Substitutions in a nanobody against a DUF7884 domain-containing protein

The nanobody covered a largely helical surface of its target, a bacterial DUF7884 domain-containing protein, where hydrophobic side chains lay beside acidic ones.

Target sequence: MGISAQRAVPILRRLFGHLPSGVAFRLWDGAPVTLGAGAPACTVVLHRPETFSRLVRDPSPLNFAEAYVEGDIDIEGDLFAAMRLANSIEDLRVSFVDRVRILLALVRG

Starting nanobody: DVQLQASGGGSVQAGGSLRLSCVASQNISNMKSLGWYRQVPGSQRERVALILAGRAFYAGSVEGRFTISRDNAKNSIYLQMNNLKPEDSAVYYCRAKGRGDYWGQGTQVTVSS

Modelled complex:
């Protein structure tokens, strides 16, 4: 079993909580999460905790694009907003300490 | 059923360029995604570049050096590889995914120092 949806929320907030544009997620337990400062133009649907774990370990536009291609995530709403979000991932400034914290949180489940 | 044939690999010195081609047996204009992957023996196949919704996505290690493109009239996918490095040495595979998931047989790229 992978990480619980409840434990995934703090990780998502750390990664996306500071973005000026809003993003919504729907997790594998059906729980909605809205992050960022603006109104979300799209919702990223995460079907499985394993997909979440893979994406947060290496958050890149390529990895998100491939997850969408594979059907591991779905995008509801504005697909172009989702593409802009993928571009914003390259601007994420995740410190080494934060990367270690995120990886440890994934292991603890 | 779509057949993909990759070509254009070869040996080149570091700093050189190669252009990979992938010809499809059928029209690929309506595929969900087109891409290039690579694999070094003993390692997992890694994603190099994808075209999705009219936008190209690249691995960080190749960004700025590689360009993926398509030619719908020729049912072809290309990978222009510039400023090649020894770590780019691998077998390169093209992929077209839509209702089906189709892979080329691979073409070897070898970059010497």
């Amino acid at each position: 079993m992978g990480i619980s949806a409840q434990r995934a929320v703090p990780i998502l907030r750390r990664l996306f909580g500071h973005l000026p544009s809003g993003v919504a997620f729907r997790l594998w337990d059906g729980a909605p999460v809205t992050l960022g400062a603006g109104a979300p133009a799209c919702t990223v649907v995460l079907h499985r905790p394993e997909t979440f774990s893979r994406l947060v370990r290496d958050p890149s536009p390529l990895n998100f694009a491939e997850a969408y291609v594979e059907g591991d995530i779905d995008i509801e709403g504005d697909l172009f907003a989702a593409m802009r979000l993928a571009n914003s991932i390259e601007d994420l400034r995740v410190s080494f300490v934060d990367r270690v914290r995120i990886l440890l949180a994934l292991v603890r489940g | 059923d779509v057949q993909l044939q990759a070509s254009g690999g070869g040996s080149v010195q570091a700093g050189g360029s190669l252009r990979l081609s992938c010809v499809a047996s059928q029209n690929i204009s309506n595929m969900k995604s087109l891409g290039w992957y690579r694999q070094v023996p003993g390692s997992q196949r890694e994603r190099v570049a994808l075209i999705l919704a009219g936008r190209a996505f690249y691995a960080g290690s190749v960004e700025g050096r590689f360009t993926i493109s398509r030619d719908n009239a020729k049912n072809s996918i290309y990978l222009q590889m510039n400023n090649l490095k020894p770590e780019d040495s691998a077998v390169y595979y093209c992929r077209a995914k839509g209702r089906g998931d189709y892979w080329g047989q691979g073409t070897q790229v070898t970059v010497s120092s």

Residues are numbered sequentially along each chain, without an antibody numbering scheme. In the starting model, binder L50, L52 and F57 in CDR2 lay across target P61, L62, A65, E66, Y68, V69 and M83. Binder K32 and S33 in CDR1 and K97 in CDR3 gathered around target V69, while binder R47 and R95 formed salt bridges with target glutamates. All structures and binding effects here were computed and await experimental testing.

The first candidate, S33V, was predicted to strengthen binding. The CDR1 serine had touched only target V69, whereas valine also reached Y68, plausibly a better match for these hydrophobic neighbors. The pose shifted too, bringing binder A53 onto target M83, so the benefit may not have been purely local. This became the working design.

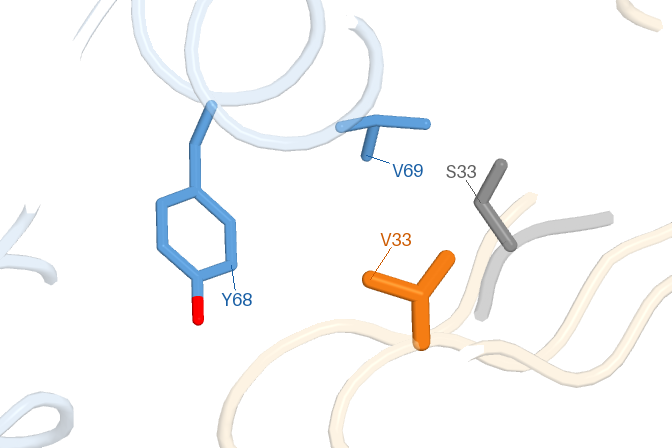
S33V beside target Y68 and V69, with the old side chain in gray, the new one in orange and target residues in blue. Here and below, any dashes link polar atoms that lie close in one sampled model; the text goes by what most predictions agree on, which may be fewer bonds.

Combining V33A+L52V+K97V, one substitution in each CDR, strengthened predicted binding further. A33 kept only target V69, and V52 held Y68 and M83 while releasing A65 and L79. V97 packed against target V69, whose backbone the lysine had hydrogen-bonded. The pose moved again, and binder K32 gained hydrogen bonds to the backbone of target Y68 and V69. Smaller side chains may have let the loops settle better, though no single substitution could be credited. All three were carried forward.

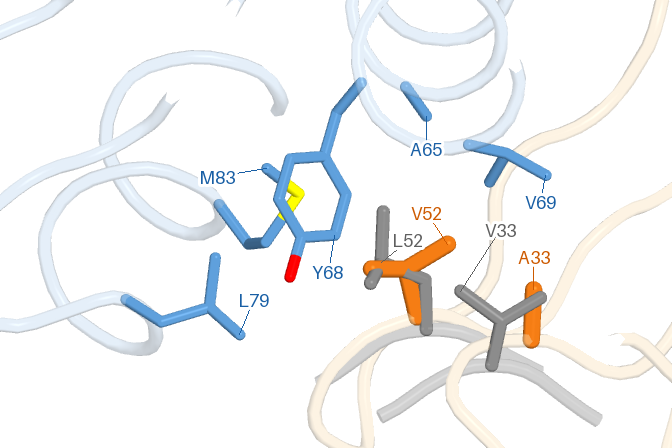
L52V and V33A with target A65, Y68, V69, L79 and M83.

A53N in CDR2 was predicted to weaken binding. Alanine had nestled against target L79, F80 and M83, but asparagine reached only L79, and binder V52 also lost M83. A larger, polar amide seemed a poor match for this hydrophobic patch, and alanine stayed.

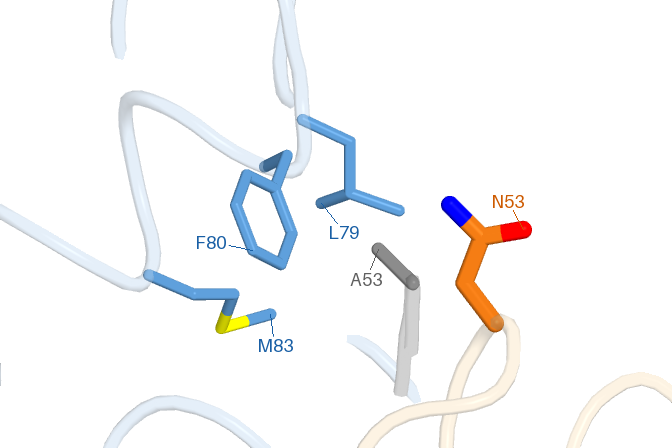
A53N with target L79, F80 and M83.

With L50H, predicted binding weakened sharply. The CDR2 leucine had rested on target L62, A65 and E66. Histidine hydrogen-bonded to E66 and touched V69 but left L62 and A65, and the salt bridge from binder R47 to target E66 disappeared. The new bond apparently could not repay those losses.

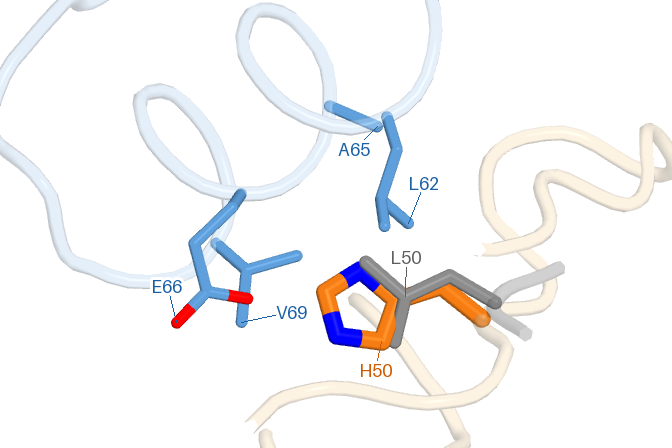
L50H with target L62, A65, E66 and V69.

The CDR2 candidate R55Y+F57Y+Y58R was predicted to weaken binding. Y55 added target F80 and hydrogen-bonded to R84 instead of N87. Y57 bonded to the backbone of target M83 but lost A86, while position 58 still only grazed target L62. Binder Y37 lost its hydrogen bond to target E66. These mixed changes did not single out a cause, and the set was dropped.

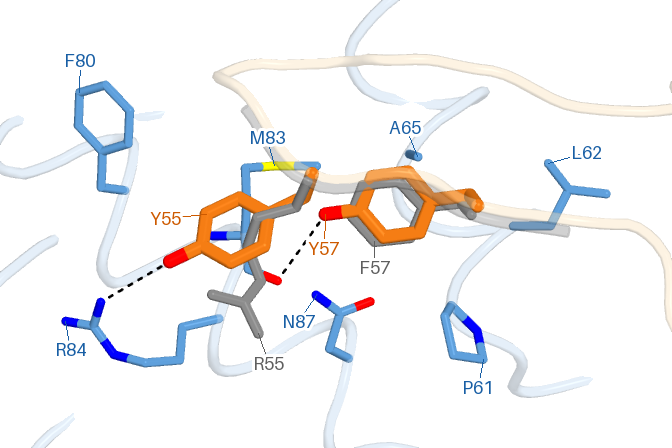
F57Y and R55Y with target P61, L62, A65, F80, M83, R84 and N87.

F57W greatly weakened binding in the prediction. Phenylalanine had spanned two stretches of target helix, touching P61, L62 and A65 on one and M83, A86 and N87 on the other. Tryptophan kept all but A86, yet binder V52, A53 and R55 all lost target M83. The larger ring may have pushed the rest of CDR2 off that methionine.

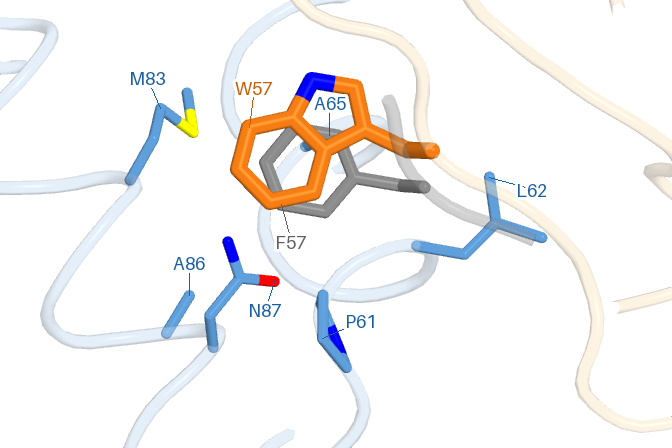
F57W with target P61, L62, A65, M83, A86 and N87.

In CDR3, V97Q was predicted to weaken binding. Glutamine preserved the contact with target V69 and added a hydrogen bond to E70, while binder A53 lost target M83. A surface hydrogen bond competes with water and may have added little, though the local contacts did not clearly explain the result.

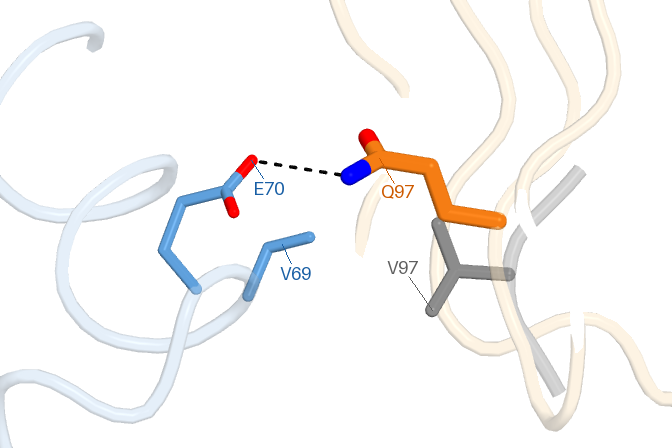
V97Q with target V69 and E70.

On its own, F57Y was predicted to weaken binding severely. Tyrosine lost target A86 and N87, and binder V52, A53 and R55 again parted from target M83. Even an added hydroxyl seemed hard to accommodate. The earlier combination containing F57Y had suffered less, suggesting that its other substitutions partly compensated.

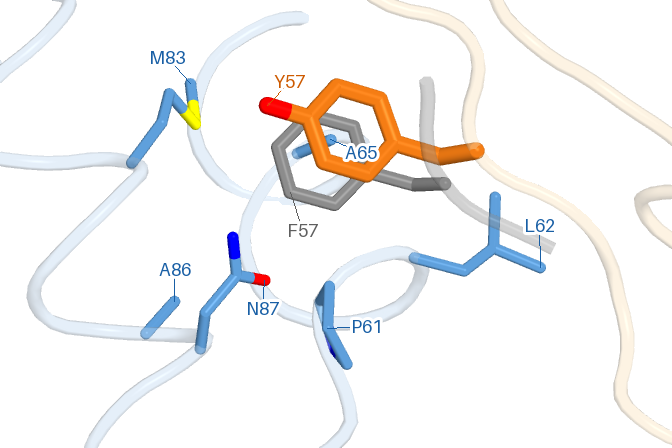
F57Y with target P61, L62, A65, M83, A86 and N87.

A59V left predicted binding essentially unchanged. Alanine and valine both merely brushed target L62, consistent with a CDR2 position at the rim that had room for a little extra bulk. The working design kept alanine.

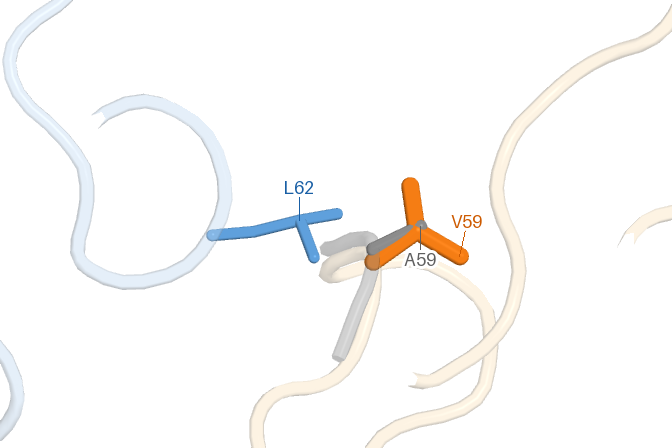
A59V beside target L62.

Predicted binding became much weaker with F57I. Isoleucine retained target P61, L62 and M83 but missed A65, A86 and N87, and binder A53 came away from target L79 and M83. Hydrophobicity alone appeared insufficient, since a short branched chain could not cover what the flat ring had.

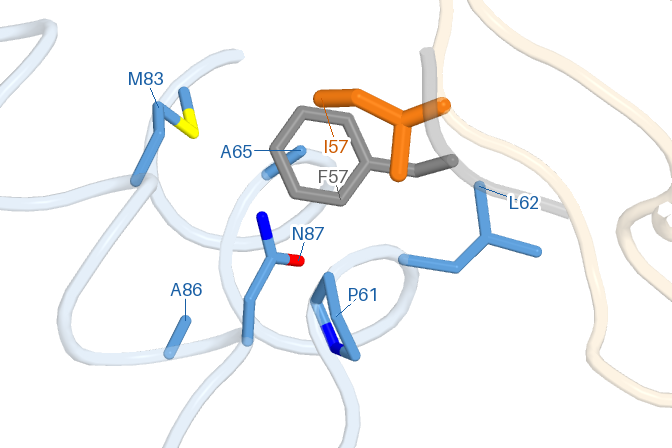
F57I with target P61, L62, A65, M83, A86 and N87.

K32L+F57R+V97G was predicted to weaken binding drastically. No reliable pose emerged, so the new contacts could not be described. The candidate removed the lysine that bonded to the target backbone, the central aromatic ring and the valine on target V69 all at once, and their separate costs remained unknown.

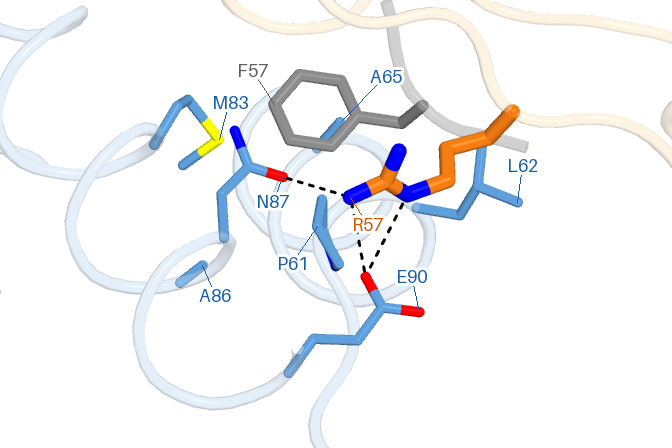
F57R with target P61, L62, A65, M83, A86, N87 and E90.

F57L also weakened predicted binding by a wide margin. Of the ring's target partners, leucine kept only P61 and M83. Binder A53 lost target M83, and binder R55 lost its hydrogen bond to target N87. As with isoleucine, an aliphatic side chain seemed unable to fill the site or support its neighbors.

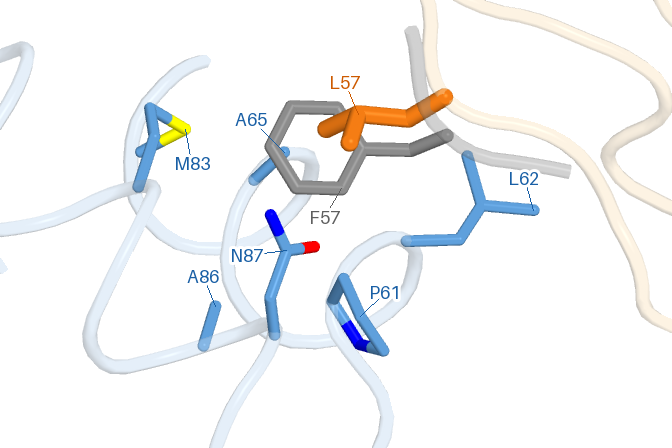
F57L with target P61, L62, A65, M83, A86 and N87.

For L50N, the prediction was weaker binding. Asparagine stayed on target L62 and hydrogen-bonded to E66 but gave up A65. Target E66 lost its salt bridge to binder R47 and gained one to binder R95. Both polar replacements at position 50 had thus bonded to E66 and still fared worse, suggesting that leucine's nonpolar packing was worth more.

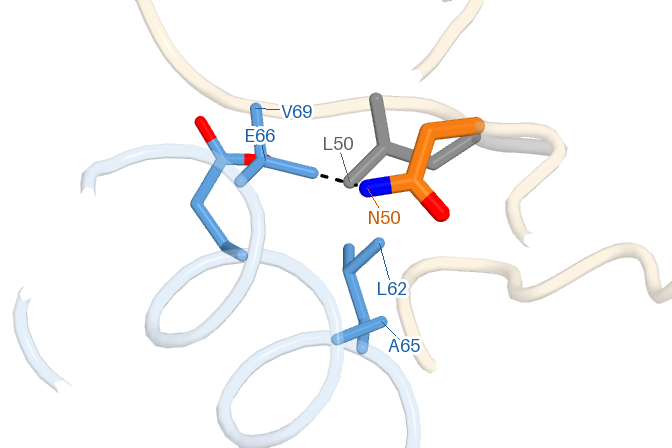
L50N with target L62, A65, E66 and V69.

R55L made no appreciable difference to predicted binding. Arginine had lain against target M83, R84 and N87 and hydrogen-bonded to N87, but its positive charge sat close to that of R84. Leucine touched target F80, M83 and R84, shedding both the repulsion and the hydrogen bond, effects that may have cancelled. It was not kept.

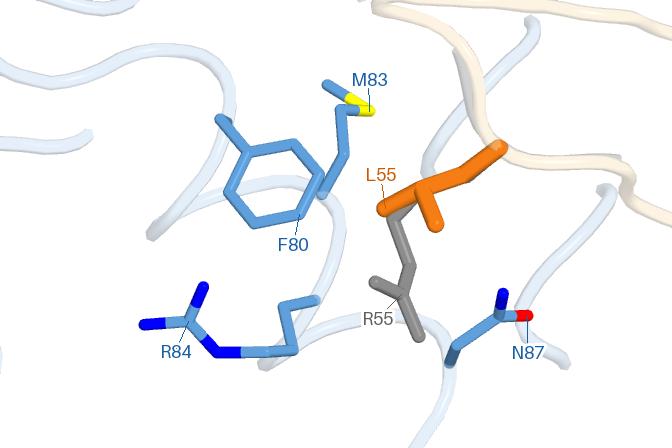
R55L with target F80, M83, R84 and N87.

At the same position, R55D was predicted to strengthen binding. Aspartate kept the contacts with target M83 and R84 and the hydrogen bond to N87, and the backbone of binder A56 gained its own bond to N87. Unlike leucine or tyrosine, it relieved the charge repulsion while preserving that bonding, a likely reason for the gain. Its negative charge may also have suited target R84, although no salt bridge appeared. D55 joined the working design.

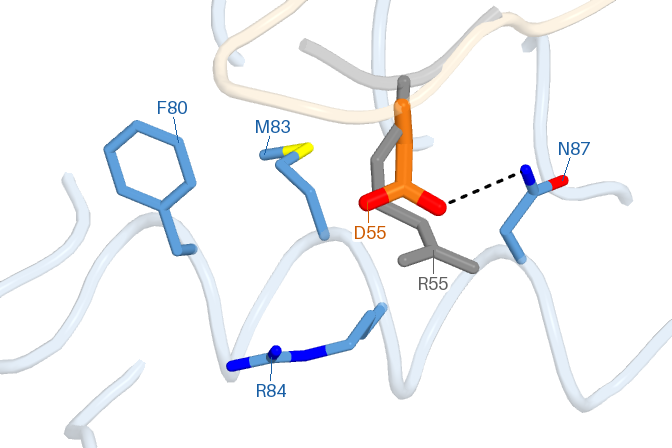
R55D with target F80, M83, R84 and N87.

K32L alone weakened predicted binding. The CDR1 lysine had packed against target Y68 and V69 and hydrogen-bonded to the backbone of both. Leucine, whose side chain cannot donate a hydrogen bond, kept only a contact with Y68. Those losses probably accounted for the decline, and lysine was retained.

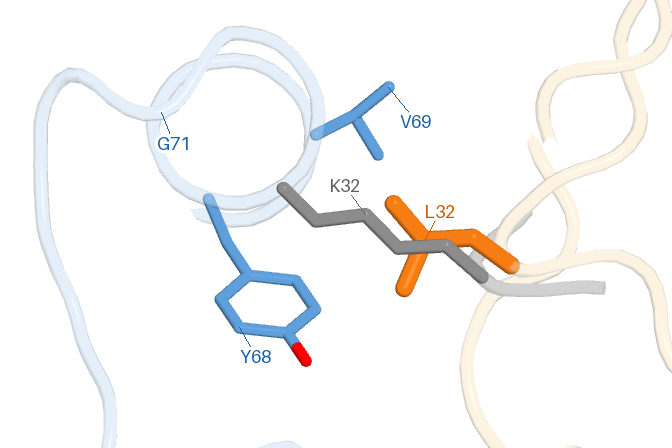
K32L with target Y68, V69 and G71.

A59W was predicted to weaken binding greatly. Where alanine had hardly reached target L62, tryptophan pressed against L62 and E66. However, binder R47 lost target L62, and binder K32 lost both its packing and its hydrogen bond with target V69. The position had tolerated valine, but the bulky indole apparently unsettled more valuable contacts.

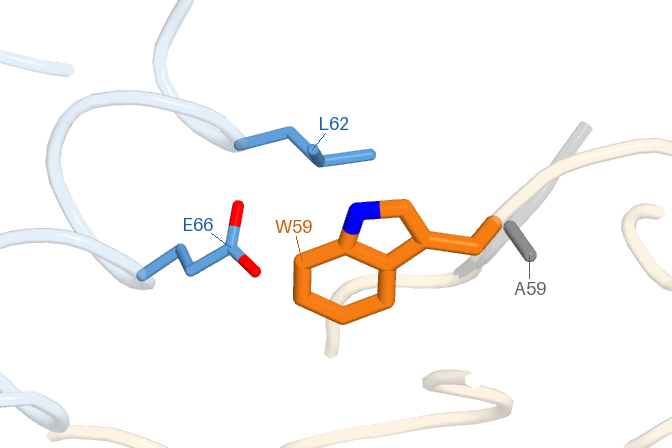
A59W with target L62 and E66, the old binder superimposed on the new pose.

F57L, now tried with D55 present, again made predicted binding much weaker. This time leucine held target P61, L62, A65 and N87 but lost M83. Leucine had covered a different part of the site in each background, supporting the inference that the whole span needed phenylalanine's shape.

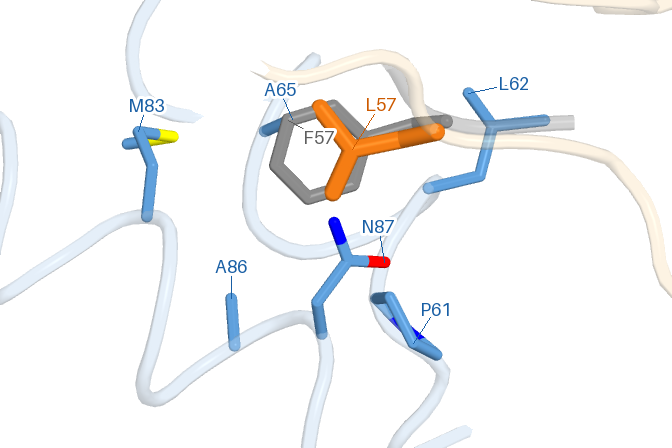
F57L with target P61, L62, A65, M83, A86 and N87.

A53S was predicted to weaken binding. Serine remained against target L79 and F80 but lost M83, as asparagine had. Even a small polar group seemed unwelcome on this hydrophobic patch, so alanine was kept.

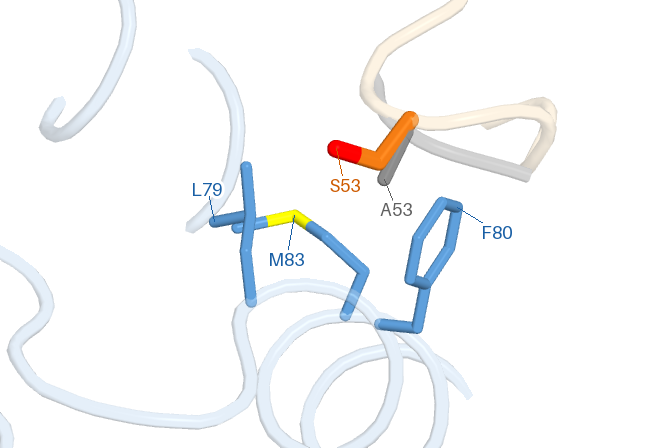
A53S with target L79, F80 and M83.

The best design overall was the one produced by R55D. It differed from the start by S33A+L52V+R55D+K97V and was predicted to bind far more strongly, with a confidently modelled interface.

Final nanobody: DVQLQASGGGSVQAGGSLRLSCVASQNISNMKALGWYRQVPGSQRERVALIVAGDAFYAGSVEGRFTISRDNAKNSIYLQMNNLKPEDSAVYYCRAVGRGDYWGQGTQVTVSS

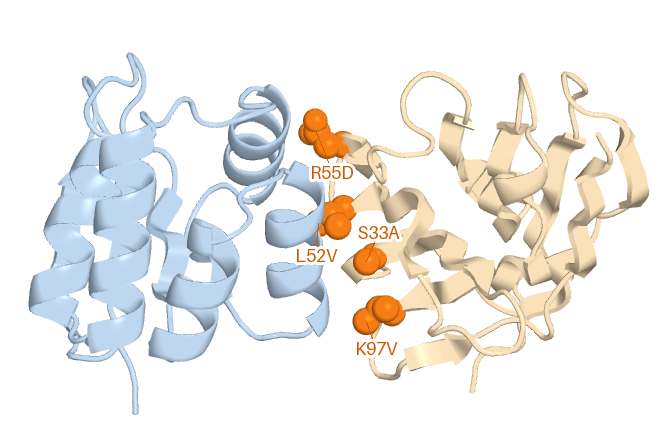
The final complex, with the target in pale blue, the binder in pale orange and side chains that differ from the start as orange spheres.

For this target, the predictions favored a closely fitted hydrophobic center in CDR2. Binder F57 bridged target P61, L62 and A65 to M83 and N87, and every candidate that replaced it fared worse. Binder L50 covered target L62, A65 and E66, while small, nonpolar A53 met target L79, F80 and M83. Compact A33, V52 and V97 were favored as a group around target Y68 and V69.

Around that center, the favored design placed binder K32 on the backbone of target Y68 and V69, binder R47 and R95 opposite target E66 and E70, and binder D55 beside target R84 and N87. The two arginines were never varied, so their value was inferred from contacts alone. The predictions argued against polar replacements at binder positions 50, 53 and 97, against a bulky ring at 59, and against changes that drew CDR2 away from target M83.